Fitting a nanobody to an acetyltransferase surface

How do you cover an oily patch of protein without upsetting the charges around it? That is the problem posed by this site on a GNAT family N-acetyltransferase from an unclassified Boseongicola, where leucines and aromatic rings lie among arginines and acidic side chains. The binder is a nanobody, mutated in steps, and each variant is compared with the best design so far, called the reference. Every structure and binding effect described here is computed rather than measured.

The target sequence: MHSSRPVSFAGADRLIVPWVAQRIGMAPEDFRECTAMGVRMGDELLCGVVFNEFRPARFGSSMQATIVQERPGWATRTTLRDMFRYPFEQMGVVRLWVSTSRRNRRARRLAERLGFRLEGVARRAWDGQTDAHILSMFPEECRWTDRGRGQENGKEVRAEAA

The starting nanobody: QVQLVETGGGLVQPGGSLRLSCAASGFTFSSSIMGWARQVPGKGLEWVSYIDSDGLKLYQDSVKGRFTISRDNAKSTVYLQMNSLKPEDTAVYYCATIEYGPGGEPSDFSWGQGTQVTVSS

Modelled complex:
């Protein structure tokens, strides 16, 4: 099979979840209730993402993502839009967050390039010994979905009474 | 009744190659997820590679670049080409398929009898 561009997909959680888990040193069952998406080029997986820790609340819900990049080139406008539409549009969360070992500069840089901002440090939270960096993103900050893009592109500054 | 029969194991020197085959029957092969797992001596069962019905291939990190999974739907057969074999690849290799229940949830894994691969000088 020949494909010249990356394509996002869903419905393969039984494959993606164990793959992501193995890459980060985690047991697949530790994600518990989760949903996965992938980005492929032909028969090769370029990136996998697991969404879990959905926390519904009266004032807004949140969700965790775990993103594993197998190789660069997966992140296009279309694949990122599809990836972020799930939490922000389909699930309607007000906060999406990611966690990485404080020692993993590459993962933190990827998260920042995607639009996540450092929120804090969770002491010992990575593996019981290592601190985790927590980065988060709100739907209005996400430049990959129409909501974020529409707010950013059409905004006009006016001197008006509040 | 699902049947999975592995062949192609054997003894090989480090750096060598083997090709495993798994003949499948008793289910709709072309729409199934097929894969390989292995039982390493002194360790539990671990997945090695999976291939879905659309041809998406996934590999355990330790075998990526050395192993290639493939399928032939006309022959209801899945293959594992194993190159650059290392002593740590020594294991019983099992063919597996995932079966889905009426609601689309996985119901069971079905496994073959296994084939021994030994990598030793």
């Amino acid at each position: 099979m020949h494909s010249s561009r990356p394509v996002s997909f869903a419905g393969a959680d039984r494959l993606i979840v164990p793959w992501v888990a193995q890459r980060i040193g985690m047991a697949p069952e530790d994600f518990r209730e989760c949903t996965a998406m992938g980005v492929r080029m032909g028969d090769e997986l370029l990136c996998g993402v697991v969404f879990n820790e959905f926390r519904p609340a009266r004032f807004g819900s949140s969700m965790q993502a775990t993103i594993v990049q197998e190789r660069p080139g997966w992140a296009t406008r279309t694949t990122l839009r599809d990836m972020f539409r799930y939490p922000f549009e389909q699930m309607g969360v007000v906060r999406l967050w990611v966690s990485t070992s404080r020692r993993n500069r590459r993962a933190r840089r990827l998260a920042e390039r995607l639009g996540f901002r450092l929120e804090g440090v969770a002491r010992r939270a990575w593996d019981g010994q290592t601190d985790a960096h927590i980065l988060s993103m709100f739907p209005e900050e996400c430049r990959w979905t129409d909501r974020g893009r529409g707010q950013e592109n059409g905004k006009e500054v006016r001197a008006e009474a509040a | 009744q699902v049947q999975l029969v592995e062949t192609g194991g054997g003894l090989v020197q480090p750096g060598g190659s083997l090709r495993l085959s798994c003949a499948a029957s008793g289910f709709t092969f072309s729409s199934s997820i097929m894969g390989w797992a292995r039982q390493v001596p002194g360790k539990g069962l671990e997945w090695v590679s999976y291939i879905d019905s659309d041809g998406l291939k996934l590999y355990q990190d330790s075998v990526k670049g050395r192993f290639t999974i493939s399928r032939d739907n006309a022959k209801s057969t899945v293959y594992l080409q194993m190159n650059s074999l290392k002593p740590e690849d020594t294991a019983v290799y099992y063919c597996a398929t995932i079966e889905y229940g009426p609601g689309g949830e996985p119901s069971d894994f079905s496994w073959g009898q296994g084939t021994q691969v030994t990598v030793s000088s």

Residues are numbered sequentially along each chain, without an antibody numbering scheme. All mutations are in the nanobody's CDR2 region.

Should D52->A be avoided, given that the aspartate rests against L15 on a target helix? No, it boosts predicted binding, and the variant becomes the reference. The alanine hardly reaches L15, and the binder's K57 stops packing against target D43. The gain may come from removing a charge beside a hydrophobic side chain.

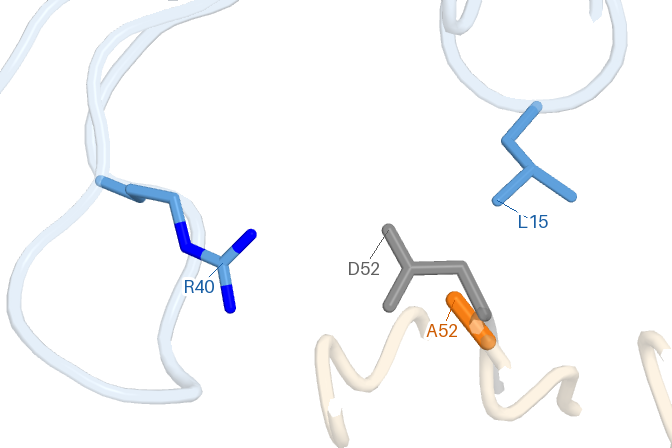
D52->A is shown near target L15 and R40, with the old side chain gray, the new one orange and target residues blue. Here and below, any dashes link polar atoms that lie close in one sampled model; the text goes by what most predictions agree on, which may be fewer bonds.

The binder's L58 nestles against target L15, W19 and L45. How does L58->D change affinity? It is predicted to lower it sharply, so leucine stays. No reliable bound structure emerges, plausibly because a carboxylate would have to shed water among three hydrophobic residues.

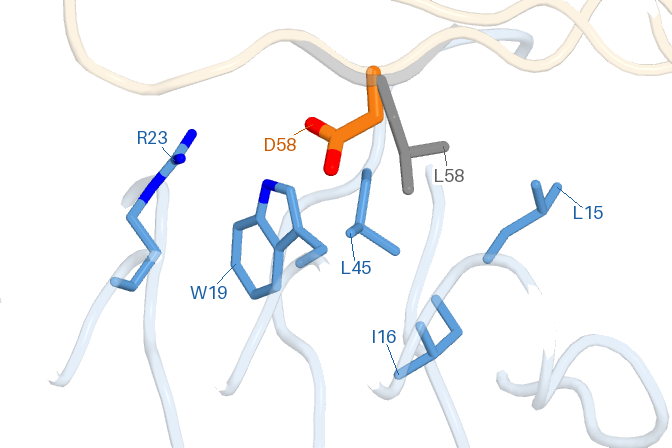
L58->D is overlaid on the earlier pose, near target L15, W19 and L45.

Is L56->W likely to hurt, where the leucine touches F9, R40 and L45 on the target's strands? Yes, predicted binding suffers badly, and the mutation is dropped. The variant cannot be placed with confidence, and the double ring may simply be too large for this space.

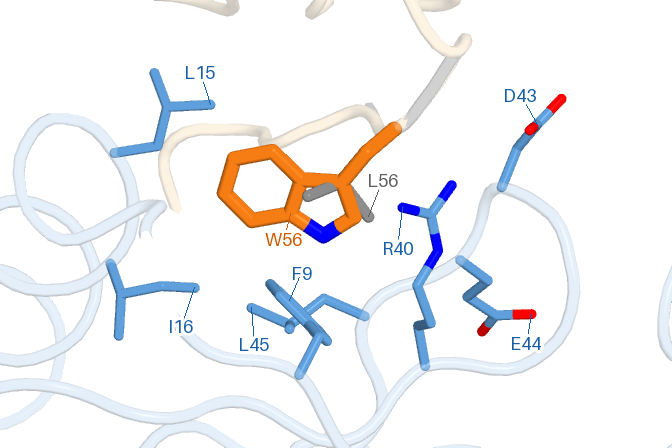
L56->W is overlaid on the earlier pose, near target F9, R40 and L45.

The binder's G55 only grazes target R40 and D43. Should G55->I be avoided? Yes, predicted binding drops steeply, and the reference stands. There is no dependable pose to inspect, but a branched, oily side chain could suit neither the loop's backbone shape nor these charged neighbors.

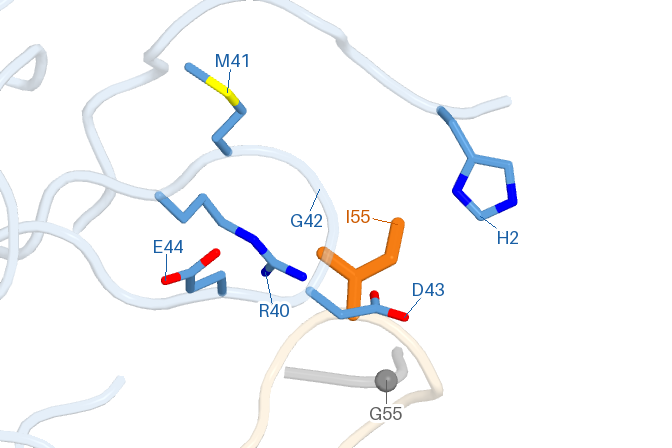
G55->I is overlaid on the earlier pose, near target R40 and D43.

The binder's D54 forms a salt bridge with target R40 in the reference. What does D54->Y do to affinity? The prediction is a large loss, so aspartate is retained. The binding mode becomes uncertain, perhaps because neutral tyrosine cannot replace the charge pairing.

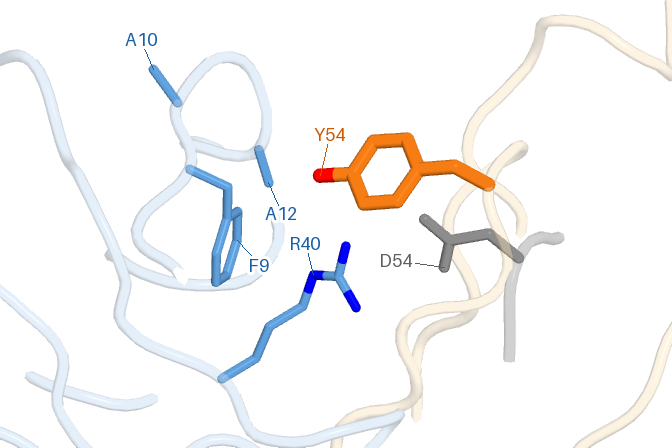
D54->Y is shown with target F9, A12 and R40.

Would Y50->M, which replaces a ring lying against target L15, hurt the interaction? No, it is predicted to help, and it joins A52 in the reference. Methionine keeps the L15 contact, while the binder's framework residue W47 picks up packing against target Q22. A flexible chain may settle against the helix more easily than a rigid ring.

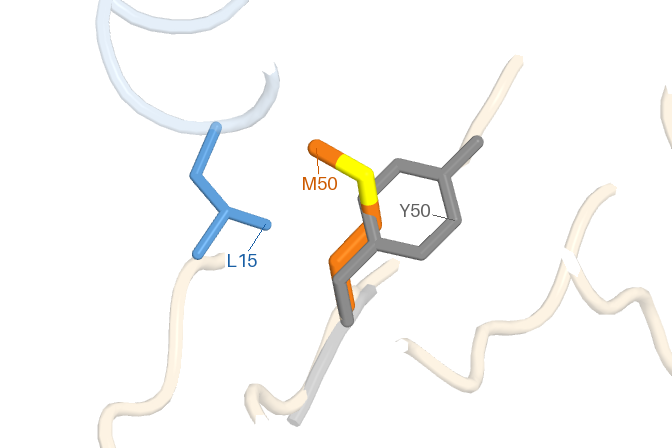
Y50->M is shown beside target L15.

Should L56->F be avoided at the leucine's contact with target F9, R40 and L45? Yes, modelled binding falls heavily, and leucine remains. No trustworthy pose results. Phenylalanine is hydrophobic too, which suggests that size and shape matter here.

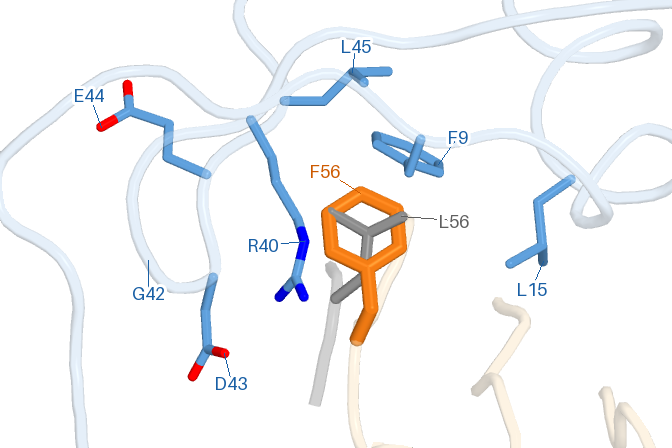
L56->F is shown among target F9, R40 and L45.

How does L58->I change affinity, with the leucine sitting against target L15, W19 and L45? It raises predicted affinity and is carried forward. Isoleucine touches the same three residues, so the contacts alone do not explain the gain. Moving the branch point may give a snugger fit.

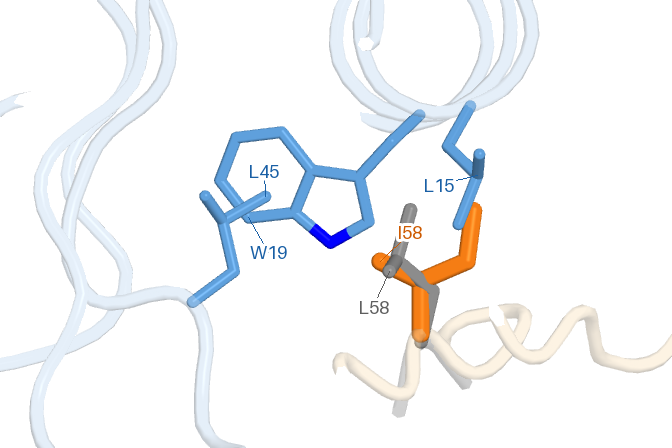
L58->I is shown with target L15, W19 and L45.

In this updated reference, the binder's G55 still only brushes target R40 and D43. Is G55->I likely to hurt here? Yes, the predicted loss is large, and the mutation is discarded. Again no convincing complex forms, suggesting a local problem that the changes at binder positions 50 and 58 do not relieve.

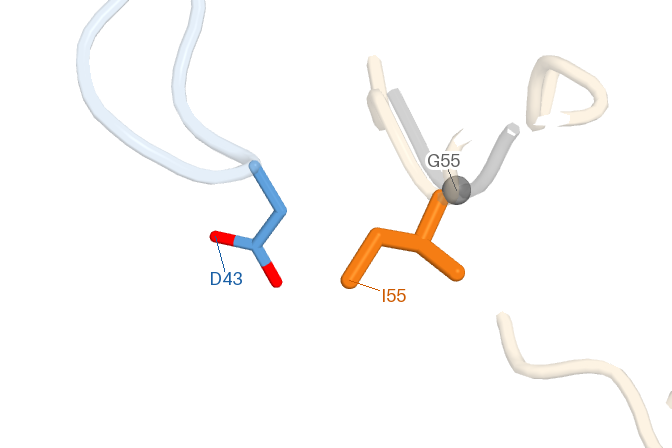
G55->I is shown beside target D43.

The binder's M50 now lies against both L15 and P18 of the target. Should M50->E be avoided? Yes, predicted binding plunges, so methionine stays. The variant has no well-defined pose. Glutamate is similar in length, making its charge the likely liability against this nonpolar surface.

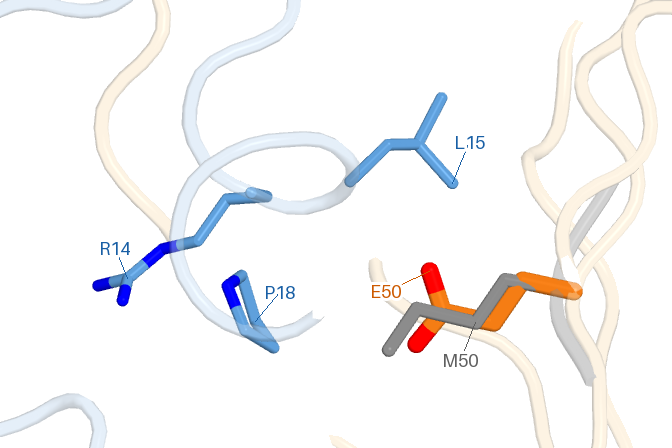
M50->E is shown with target R14, L15 and P18.

How does G55->N affect affinity, starting from a glycine that scarcely meets target R40 and D43? It is predicted to raise it, and N55 enters the reference. The asparagine rests against D43 and hydrogen bonds to it, although the binder's K57 loses its salt bridge to that residue. The new bond may outweigh the loss, and asparagine also tolerates glycine-like backbone shapes much better than isoleucine does.

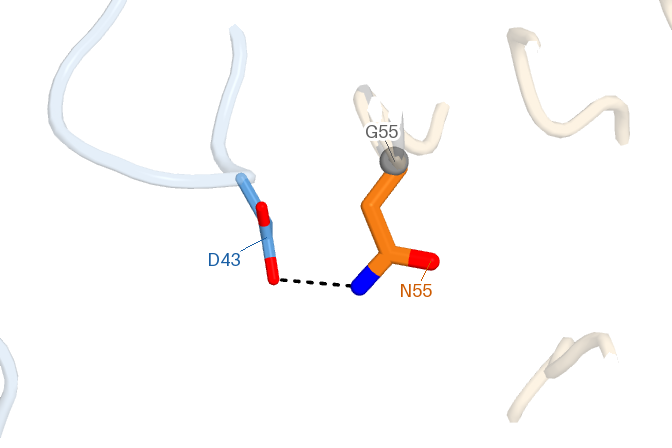
G55->N is shown beside target D43.

With N55 next door, the binder's D54 still pairs with target R40. Would D54->Y harm the interaction in this setting? Yes, computed binding is far weaker, and aspartate is kept. This time a pose is available, and the tyrosine only skims target F9, A12 and R40. It appears to give up the salt bridge for almost no packing.

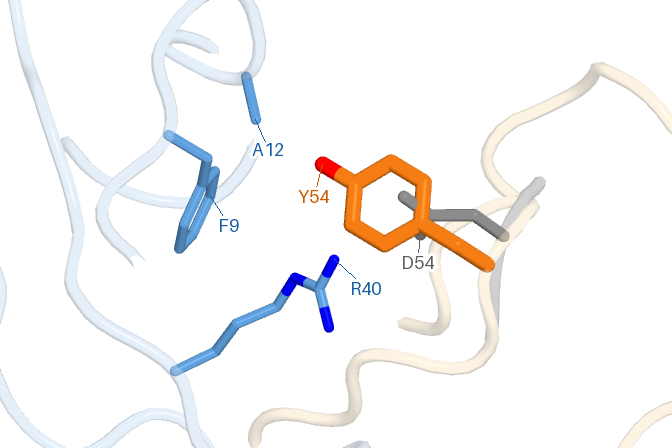
D54->Y is shown near target F9, A12 and R40.

Should L56->Y be avoided where the leucine meets target F9, R40 and L45? Yes, predicted binding drops sharply, leaving the reference unchanged. No reliable arrangement is found. As with tryptophan and phenylalanine, the ring probably fits poorly in a space that accommodates leucine.

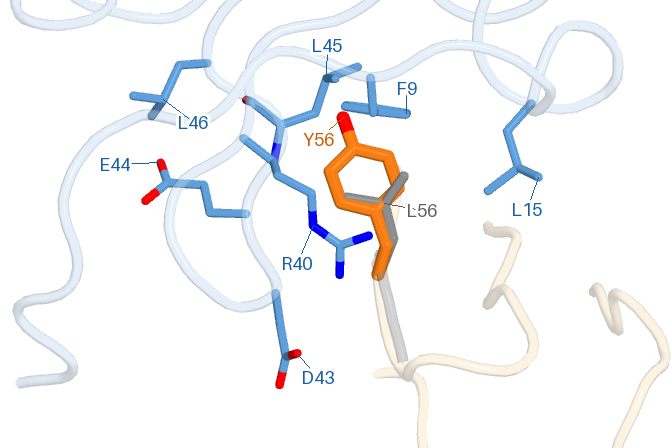
L56->Y is overlaid on the earlier pose, near target F9, R40 and L45.

The binder's A52 sits against target L15 in the current reference. How does A52->F change affinity? It is expected to lower it greatly, so alanine stays. The pose is uncertain, but crowding is a reasonable guess, since a methyl group already reaches the target.

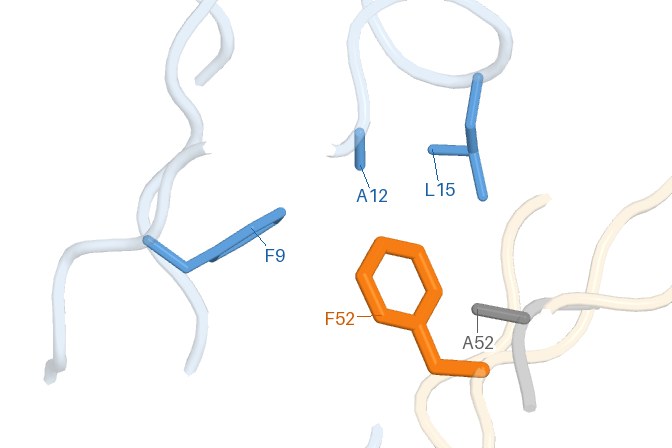
A52->F is shown with target F9, A12 and L15.

Is L56->N likely to hurt, replacing the leucine against target F9, R40 and L45 with an amide of similar size? Yes, predicted binding is much worse, and the mutation is rejected. The variant finds no dependable pose. Bulk is an unlikely culprit, so this position seems to need hydrophobic character as well as fit.

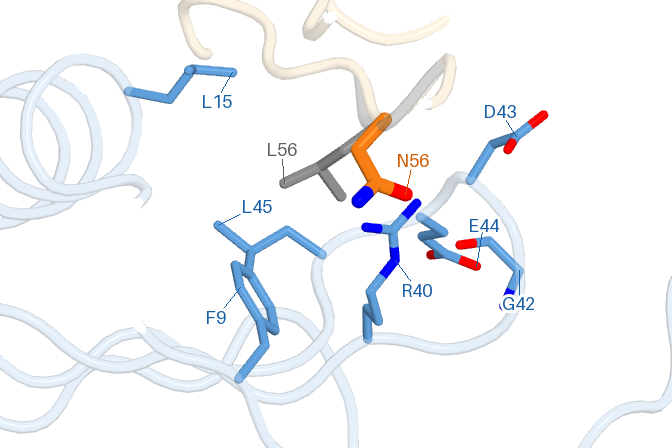
L56->N is overlaid on the earlier pose, near target F9, R40 and L45.

The best design overall carries Y50->M + D52->A + G55->N + L58->I. It is predicted to bind far better than the starting nanobody, and its interface is modelled with confidence.

Its sequence: QVQLVETGGGLVQPGGSLRLSCAASGFTFSSSIMGWARQVPGKGLEWVSMIASDNLKIYQDSVKGRFTISRDNAKSTVYLQMNSLKPEDTAVYYCATIEYGPGGEPSDFSWGQGTQVTVSS

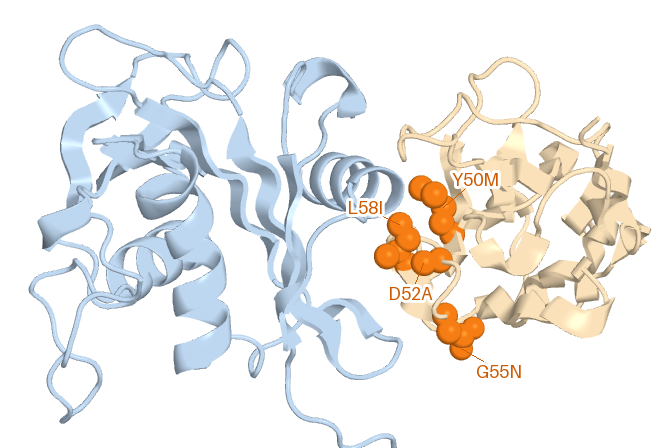
The whole final complex shows the target in pale blue and the binder in pale orange, with side chains that differ from the start as orange spheres.

The predictions favor a binder that covers this target's hydrophobic patch with aliphatic side chains. That means leucine at 56 against target F9, R40 and L45, isoleucine at 58 against L15, W19 and L45, methionine at 50 against L15 and P18, and a small alanine at 52 beside L15. At the charged edge they favor polar partners, with binder D54 pairing with target R40 and binder N55 hydrogen bonding to target D43.

Other modelled contacts are untested by mutation. Binder K57 and Y59 make backbone hydrogen bonds with target D43 and R23, respectively. The framework's W47 covers target P18, W19 and Q22, its K64 pairs with target E70, and CDR3 meets target R14.

The choices to avoid, according to the predictions, are acidic side chains at binder positions 50, 52 and 58, aromatic rings at 52, 54 and 56, isoleucine at 55, and a polar amide in place of L56.